How does an antibody hold a patch of protein where charged side chains lie among nonpolar ones? Covering a charge strips away its water, a cost that polar partners must repay, while nonpolar surface calls for a close fit. This site on an (S)-ureidoglycine aminohydrolase cupin domain-containing protein from Alphaproteobacteria poses both problems. All structures and outcomes here come from a structural model: they are plausible predictions, untested by experiment.

The target sequence is: MTTIYSNVKDDAGRIKAAVAENGAQSYRRMVWEDQGNSDTAVKAAVWIAEPGVYPYPARALEETFVVMEGEADCRIGEGEKRRIGPGTIVVVPKGATAWLEVLTSFRKFAMVVPKP

The starting antibody Fv is: VH: EVQLQQSGPELVQPGASVKISCKTSGYTFTDLYIHWVKQSHGKSLEWIGGIYAGTGSTSYKQSFKDKATLTVDKSSSTAYMELNSLTSEDSAVYYCATKQWRYWGQGTLVTVSA VL: DILLTQSPAILSVSPGERVSFSCRASQSIDNFLHWFQQRINGSPRLLIEYASTLESGIPSRFSGSGSGTDFTLTINSVESEDIADYYCQQVDELPWTFGSGTKLEIK

Modelled complex:
């Protein structure tokens, strides 16, 4: 077990992530990734995006995220569209799709933990 | 489930314009990003551009910037593509697609007669 | 623009055979690649998103693999309904681009 200190605003080592429908590039910075297959890996990351509609395919695992900066509109599965902003916590169920429209420069911290 | 119904085939003369419609149903129209794709003679697919129905904001492939104009009509939940100054090179099937490429219209055949 | 090269242009196989389609990108696109099926007179149908994720409603005999520049679509046991053209598409950067396609024929 290793103690990690990481600031959500630290962008060092970020890598390219999903591209929005309008071509805007997002980035992911891994905070922690346990070695395993997709069903057993624990991952924690900061996601950084500019305005656009981003793909959010069905998750293999439940994802919890908190918005740190910016605003977006979010729909989980067939649910109601909700405005999310700093401090909003969203739990995306395993297997759910989502719709995410990033409205401003945006940053969230997300974690997935396997639940065997 | 999103459905995309395109307008019917067009036979047009060189130099004319054509406006193809793509009527959507089964989803909130203003949340859709609608792509337009050209396919010549059942060959490779070529992205023309896209439009976000919520704002009307467009992106175009550079080679189509002077050829195609994308618009939407929110009141009828319909996207449009207008092709101008048609030549035989524009003869193709044109598709609309949405929901990150998951739903496609049936295609609109445009034939530019010699 | 990112060029996608599909090979071979035509695959001719017997029913029940395993078949693989190749797509090569002119630069790394990570896993930002989709696969489509298009039957004669039909619209493109999304099979695989992001290199390996099977779309809902697509038979499990289809699978995708690869990352970076080299990608493969596989049909484990070809069925007659799989006669179609198959296209890859990159979604890494504008403009979105497609490969030239591979035609699957059944002997």
């Amino acid at each position: 077990m290793t103690t990690i200190y990481s600031n959500v605003k630290d962008d060092a080592g970020r890598i390219k992530a999903a591209v929005a429908e309008n071509g805007a590039q997002s980035y992911r910075r891994m905070v922690w990734e346990d070695q395993g297959n997709s069903d057993t890996a624990v991952k924690a990351a900061v996601w950084i995006a500019e305005p656009g509609v981003y793909p959010y395919p069905a998750r293999a695992l439940e994802e919890t995220f908190v918005v740190m900066e910016g605003e977006a509109d979010c729909r989980i599965g067939e649910g109601e569209k909700r405005r999310i902003g700093p401090g909003t916590i969203v739990v995306v169920p395993k297997g759910a799709t989502a719709w995410l429209e990033v409205l401003t420069s945006f940053r969230k911290f997300a974690m997935v933990v396997p639940k065997p | 489930e999103v459905q995309l119904q395109q307008s019917g085939p067009e036979l047009v003369q060189p130099g004319a314009s054509v406006k193809i419609s793509c009527k959507t149903s089964g989803y909130t129209f203003t949340d859709l990003y609608i792509h337009w794709v050209k396919q010549s003679h059942g060959k490779s697919l070529e992205w023309i551009g896209g439009i976000y129905a919520g704002t009307g904001s467009t992106s175009y492939k550079q080679s189509f910037k002077d050829k195609a104009t994308l618009t939407v009509d929110k009141s009828s939940s319909t996207a449009y593509m207008e092709l101008n100054s048609l030549t035989s090179e524009d003869s193709a099937v044109y598709y609309c697609a949405t929901k990150q490429w998951r739903y496609w219209g049936q295609g609109t055949l445009v034939t530019v007669s010699a | 623009d990112i060029l996608l090269t599909q090979s071979p242009a035509i695959l001719s196989v017997s029913p029940g055979e395993r078949v693989s389609f190749s797509c090569r990108a002119s630069q790394s696109i990570d896993n930002f690649l989709h696969w489509f099926q298009q039957r004669i007179n039909g619209s493109p149908r999304l099979l695989i998103e992001y290199a390996s994720t099977l779309e809902s409603g697509i038979p499990s005999r289809f699978s995708g693999s690869g990352s970076g520049t080299d990608f493969t679509l596989t049909i484990n046991s070809v069925e007659s309904e799989d006669i179609a053209d198959y296209y890859c598409q990159q979604v890494d950067e504008l403009p979105w681009t497609f490969g030239s396609g591979t035609k699957l024929e059944i002997k």

HC and LC mark the antibody's heavy and light chains, and residues without a prefix belong to the target. Numbering runs sequentially along each chain rather than following an antibody scheme.

At the start, HC D31 forms salt bridges with R75 and K81 and rests against W99, while HC Y27 hydrogen-bonds to R75. HC Y33, HC H35 and HC Q100 gather around E21, and LC W96 lies against V19 and G23.

## LC F32L with LC L94G

LC F32 in CDR-L1 lies against A17 and A18, and LC L94 in CDR-L3 against G23. What happens when both shrink, through LC F32L and LC L94G?

The mutant ranks far worse, so the starting design remains the running best. The model cannot place this antibody reliably on the target. Lost nonpolar surface or a looser CDR-L3 could be responsible, but the pair does not separate the two mutations.

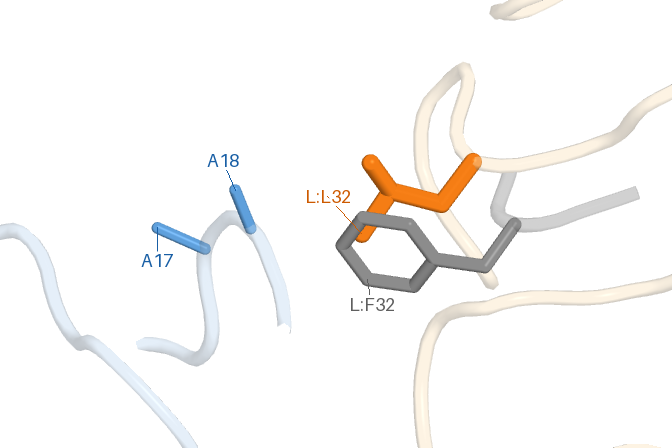
LC F32L is shown near A17 and A18, with the old side chain gray, the new one orange and target residues blue. Here and below, any dashes link polar atoms that lie close in one sampled model; a bond that most other predictions lack is treated as absent in the text.

## LC V91W

LC V91 in CDR-L3 only grazes V19. How does the much larger side chain of LC V91W fare?

The calculation strongly disfavors it, and it is dropped. Again no reliable binding arrangement emerges. One possible reason is that an indole ring does not fit the space valine occupies.

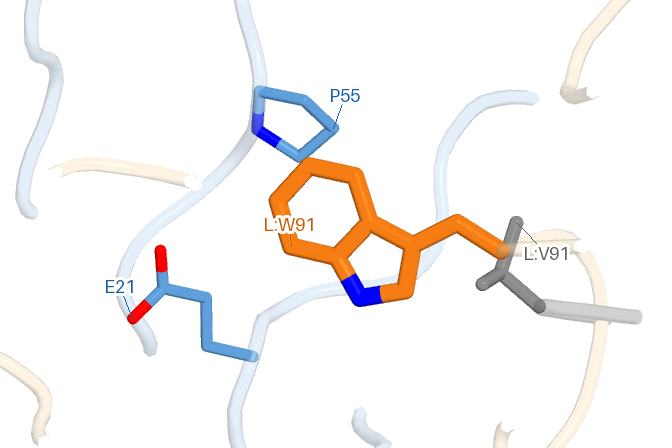
LC V91W is shown with target E21 and P55.

## HC G56D

HC G56 in CDR-H2 has no lasting contact with the target. Does adding a charge with HC G56D matter?

The ranking is essentially unchanged, and glycine stays. Aspartate finds no steady partner either, so it probably remains in water.

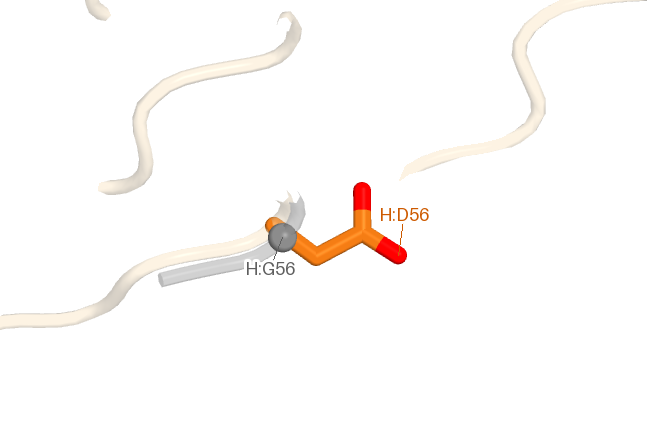
HC G56D is shown with no target residue near enough to draw.

## HC Y52P with LC F32L

HC Y52 in CDR-H2 rests on V53 and E101 and hydrogen-bonds to the latter, while LC F32 covers A17 and A18. What comes of combining HC Y52P with LC F32L?

The predicted effect is positive, and both mutations enter the running best. HC P52 only brushes V53 and E101, and LC L32 just reaches V19. LC Y50 loses its close fit against P55 and P57, while LC L94 gains contact with N22.

These mostly thinner contacts do not explain the gain, and neither mutation can take sole credit. Still, LC F32L is tolerated here, which casts some suspicion on LC L94G in the first mutant.

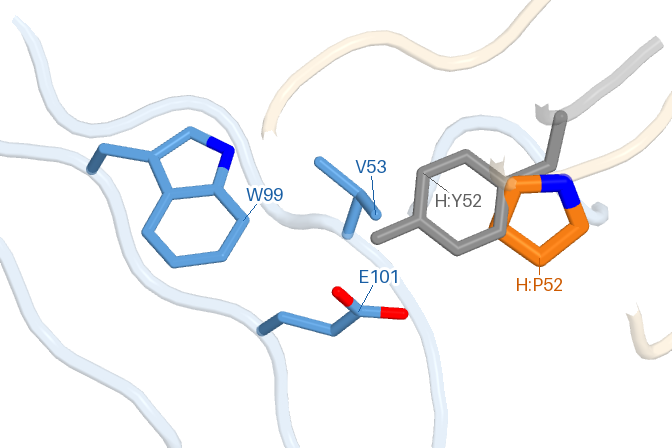
HC Y52P is shown with target V53, W99 and E101.

## HC T55V

HC T55 in CDR-H2 lightly touches E101 and L103. What follows when HC T55V swaps its hydroxyl for a methyl?

This mutation is expected to hurt, so threonine is kept. Valine grazes only E101. Elsewhere, HC Y27 makes a hydrogen bond to R75 and HC H35 settles against E21, but LC L94 leaves N22 and HC D31 comes close to the likewise negative E101. That repulsion may contribute to the penalty.

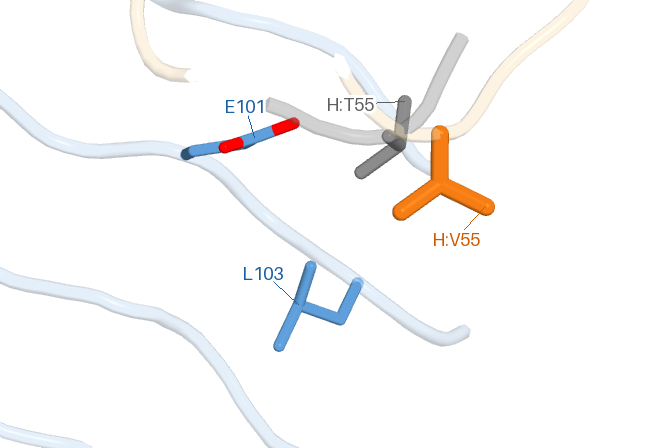
HC T55V is shown with target E101 and L103.

## HC P52G

HC P52 makes only glancing contact with V53 and E101. What if HC P52G removes the side chain altogether?

The mutant ranks better and becomes the running best. Glycine has no steady contact of its own, but HC H35 now presses against E21, while LC L94 loses N22. The benefit is probably indirect: a smaller, more flexible residue may let its neighbors sit more comfortably.

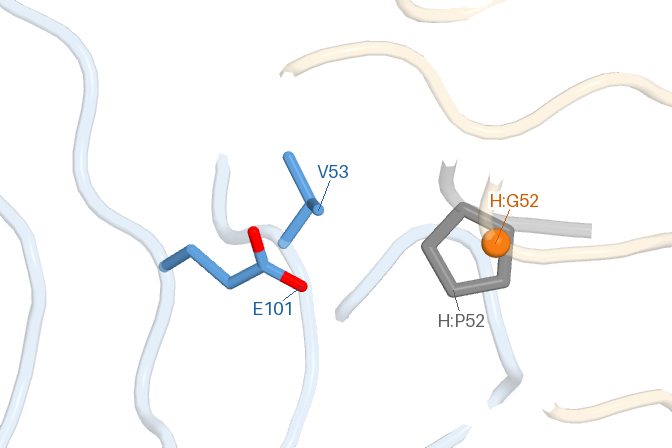
HC P52G is shown with target V53 and E101.

## HC Q100L

HC Q100 in CDR-H3 lies against E21 and hydrogen-bonds to it through both backbone and side chain. How does the nonpolar replacement HC Q100L compare?

It is disfavored by the calculation and set aside. Leucine keeps the backbone bond and the contact with E21, and it reaches P55, but the side-chain bond is gone. The added nonpolar contact apparently does not cover that loss.

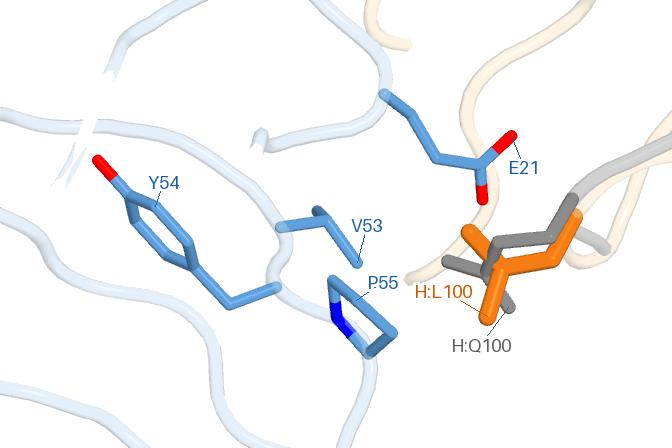
HC Q100L is shown with target E21, V53, Y54 and P55.

## LC Y50F

In the running best, LC Y50 in CDR-L2 just skims P55. What does removing its hydroxyl with LC Y50F do?

The predicted effect is negative, and tyrosine stays. Phenylalanine actually sits more closely on P55, so the contacts do not account for the result.

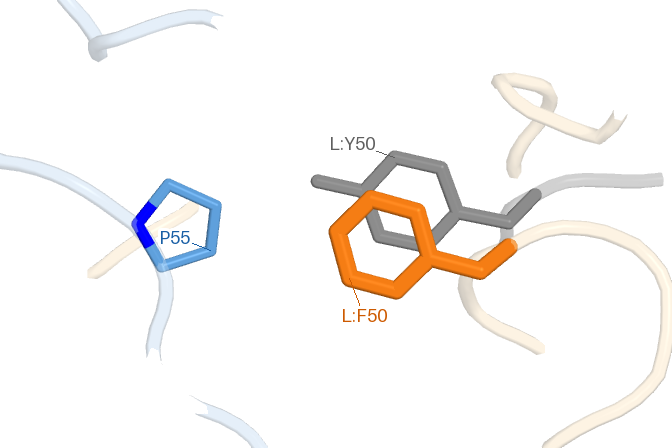
LC Y50F is shown with target P55.

## HC Q100F

HC Q100 still holds E21 through its backbone and side chain. What happens when HC Q100F puts an aromatic ring there?

The calculation favors this mutant, making it the running best. Phenylalanine keeps the backbone bond and spreads across E21, V53, Y54 and P55. HC K99 gains a backbone hydrogen bond to E21, though LC W96 loses contact with V19.

Like leucine, phenylalanine gives up the side-chain bond. Its broad ring, however, spans two target loops more fully, which plausibly repays the loss.

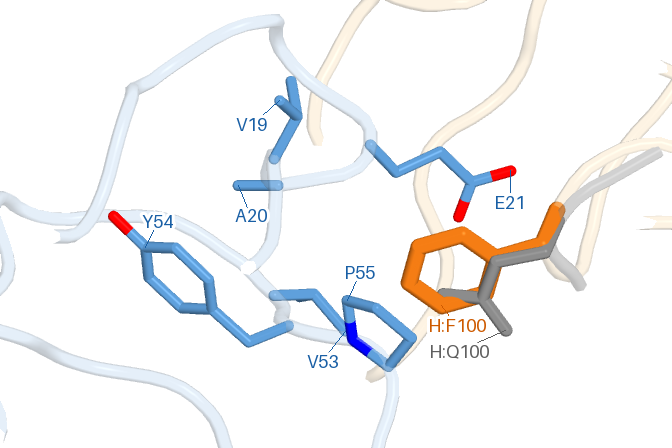
HC Q100F is shown with target V19, A20, E21, V53, Y54 and P55.

## HC K99L

HC K99 in CDR-H3 meets E21 through a backbone hydrogen bond. Does changing its side chain with HC K99L make a difference?

The mutant ranks worse, so lysine is retained. The backbone bond survives, leaving no lost contact to blame. Lysine's positive charge may complement the nearby E21, or its side chain may support the shape of the loop.

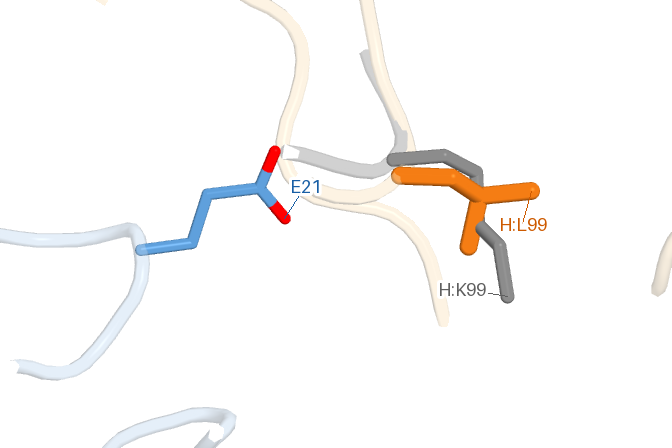
HC K99L is shown with target E21.

## LC D92Y

LC D92 in CDR-L3 makes faint contact with V19 and Q25. What does trading its charge for a large polar ring, in LC D92Y, bring?

The predicted effect is about neutral, and the mutation is not carried forward. Tyrosine hydrogen-bonds to K16, but this bond may be worth little more than the bonds to water that it replaces.

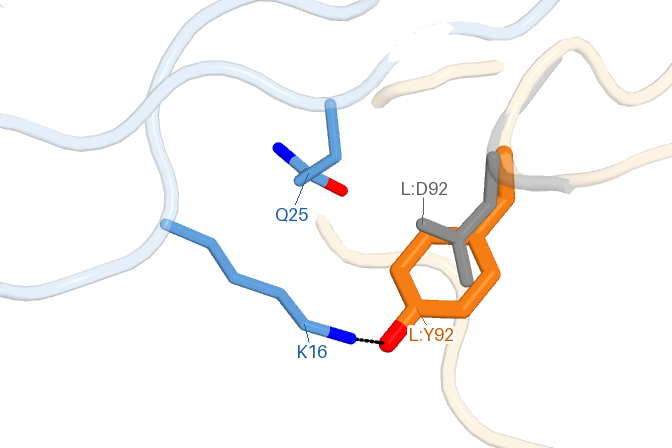
LC D92Y is shown with target K16 and Q25.

## HC T55I

HC T55 now brushes only E101. How does the larger, nonpolar side chain of HC T55I fare?

It ranks about level with the running best, which keeps threonine. Isoleucine makes no lasting target contact. Since it also lacks a hydroxyl, losing that group is unlikely to be the whole reason for valine's penalty, although the two were tried in different backgrounds.

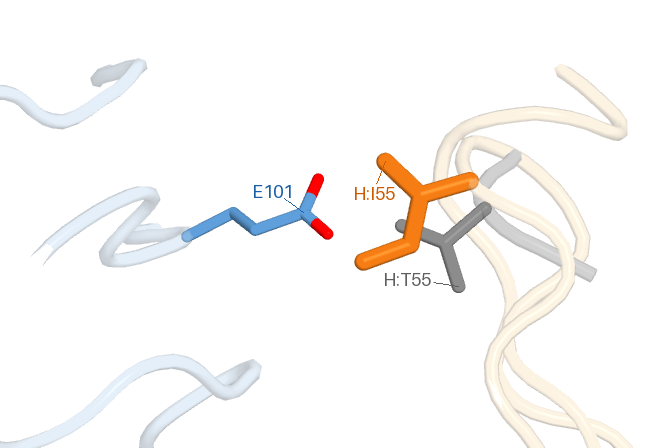
HC T55I is shown with target E101.

## HC F100V

HC F100 covers E21, V53, Y54 and P55 and has a backbone bond to E21. What happens with the compact, branched side chain of HC F100V?

The mutation is expected to hurt greatly, and phenylalanine stays. Valine keeps its backbone bond and contact with E21 but loses V53, Y54 and P55. The HC K99 bond to E21 also disappears, while LC W96 returns to V19. Together with the leucine mutant, this suggests that nonpolar character is insufficient here without reach and shape.

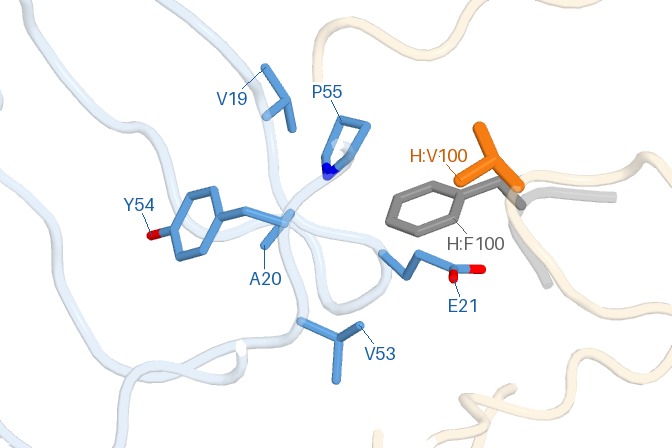
HC F100V is shown with target V19, A20, E21, V53, Y54 and P55.

## LC D92N

LC D92 still grazes V19 and Q25. What if LC D92N removes the charge while preserving the size?

The calculation shows no clear preference, and aspartate remains. Asparagine makes the same faint contacts. As with tyrosine, the charge at this position seems to matter little.

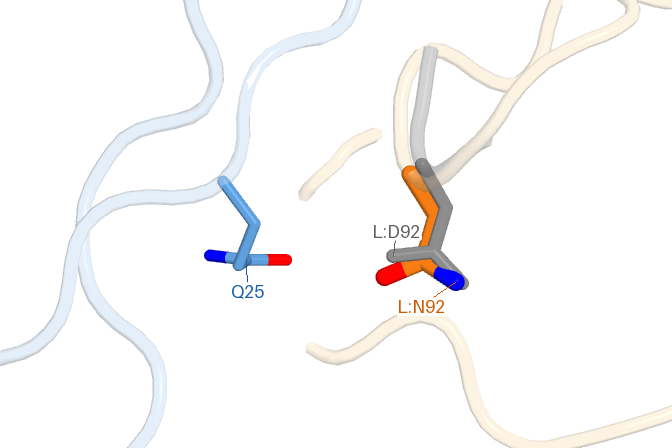
LC D92N is shown with target Q25.

## HC G52Y with HC K99L

HC G52 has no steady target contact, and HC K99 has its backbone bond to E21. What results from restoring the original tyrosine with HC G52Y alongside HC K99L?

The pair ranks worse, leaving the running best unchanged. HC Y52 again lies on V53 and E101 and hydrogen-bonds to E101, and HC L99 keeps the backbone bond. HC Y27 also bonds to R75, LC Y50 settles on P55, and LC D92 forms a salt bridge with K16.

These added contacts do not explain the decline. HC K99L was disfavored alone and may account for it, so the tyrosine's own effect remains uncertain.

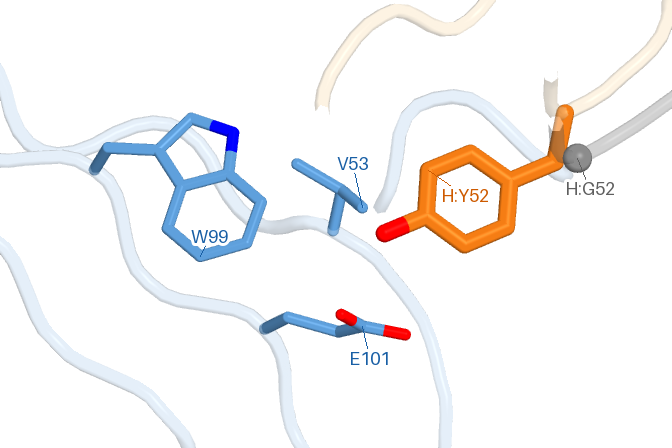
HC G52Y is shown with target V53, W99 and E101.

## What the predictions favor

The overall best design carries HC Y52G, HC Q100F and LC F32L. It ranks far better than the start, and its interface is predicted with confidence.

Its sequence is: VH: EVQLQQSGPELVQPGASVKISCKTSGYTFTDLYIHWVKQSHGKSLEWIGGIGAGTGSTSYKQSFKDKATLTVDKSSSTAYMELNSLTSEDSAVYYCATKFWRYWGQGTLVTVSA VL: DILLTQSPAILSVSPGERVSFSCRASQSIDNLLHWFQQRINGSPRLLIEYASTLESGIPSRFSGSGSGTDFTLTINSVESEDIADYYCQQVDELPWTFGSGTKLEIK

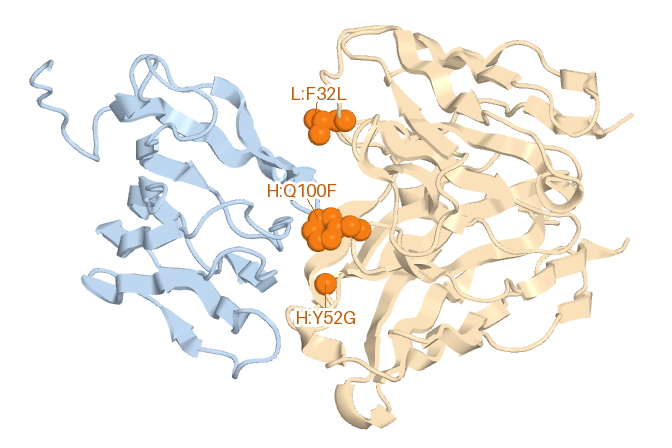
The final complex is shown with the target pale blue, the antibody pale orange and side chains that differ from the start as orange spheres.

The predicted interface centers on E21, which is hydrogen-bonded by HC H35, held by backbone bonds with HC K99 and HC F100, and covered, along with N22, by HC Y33. At HC position 100, the predictions favor an aromatic ring that also reaches V53, Y54 and P55, and at HC position 99 they prefer lysine to leucine. At HC position 52, glycine is favored over proline despite making no steady contact.

The acidic HC D31 pairs with R75 and K81 and rests on W99, while the nonpolar LC L94 and LC W96 cover G23. These suit their partners chemically, though none was mutated alone. The mutations tried at HC G56 and LC D92 make little difference.

The predictions argue against leucine and especially valine at HC position 100, against LC V91W, and against shrinking LC F32 and LC L94 together. They also disfavor HC T55V and LC Y50F. Overall, they favor a binder that gives E21 polar partners, meets R75 and K81 with an acid, and lays a broad ring across the loop from V53 to P55.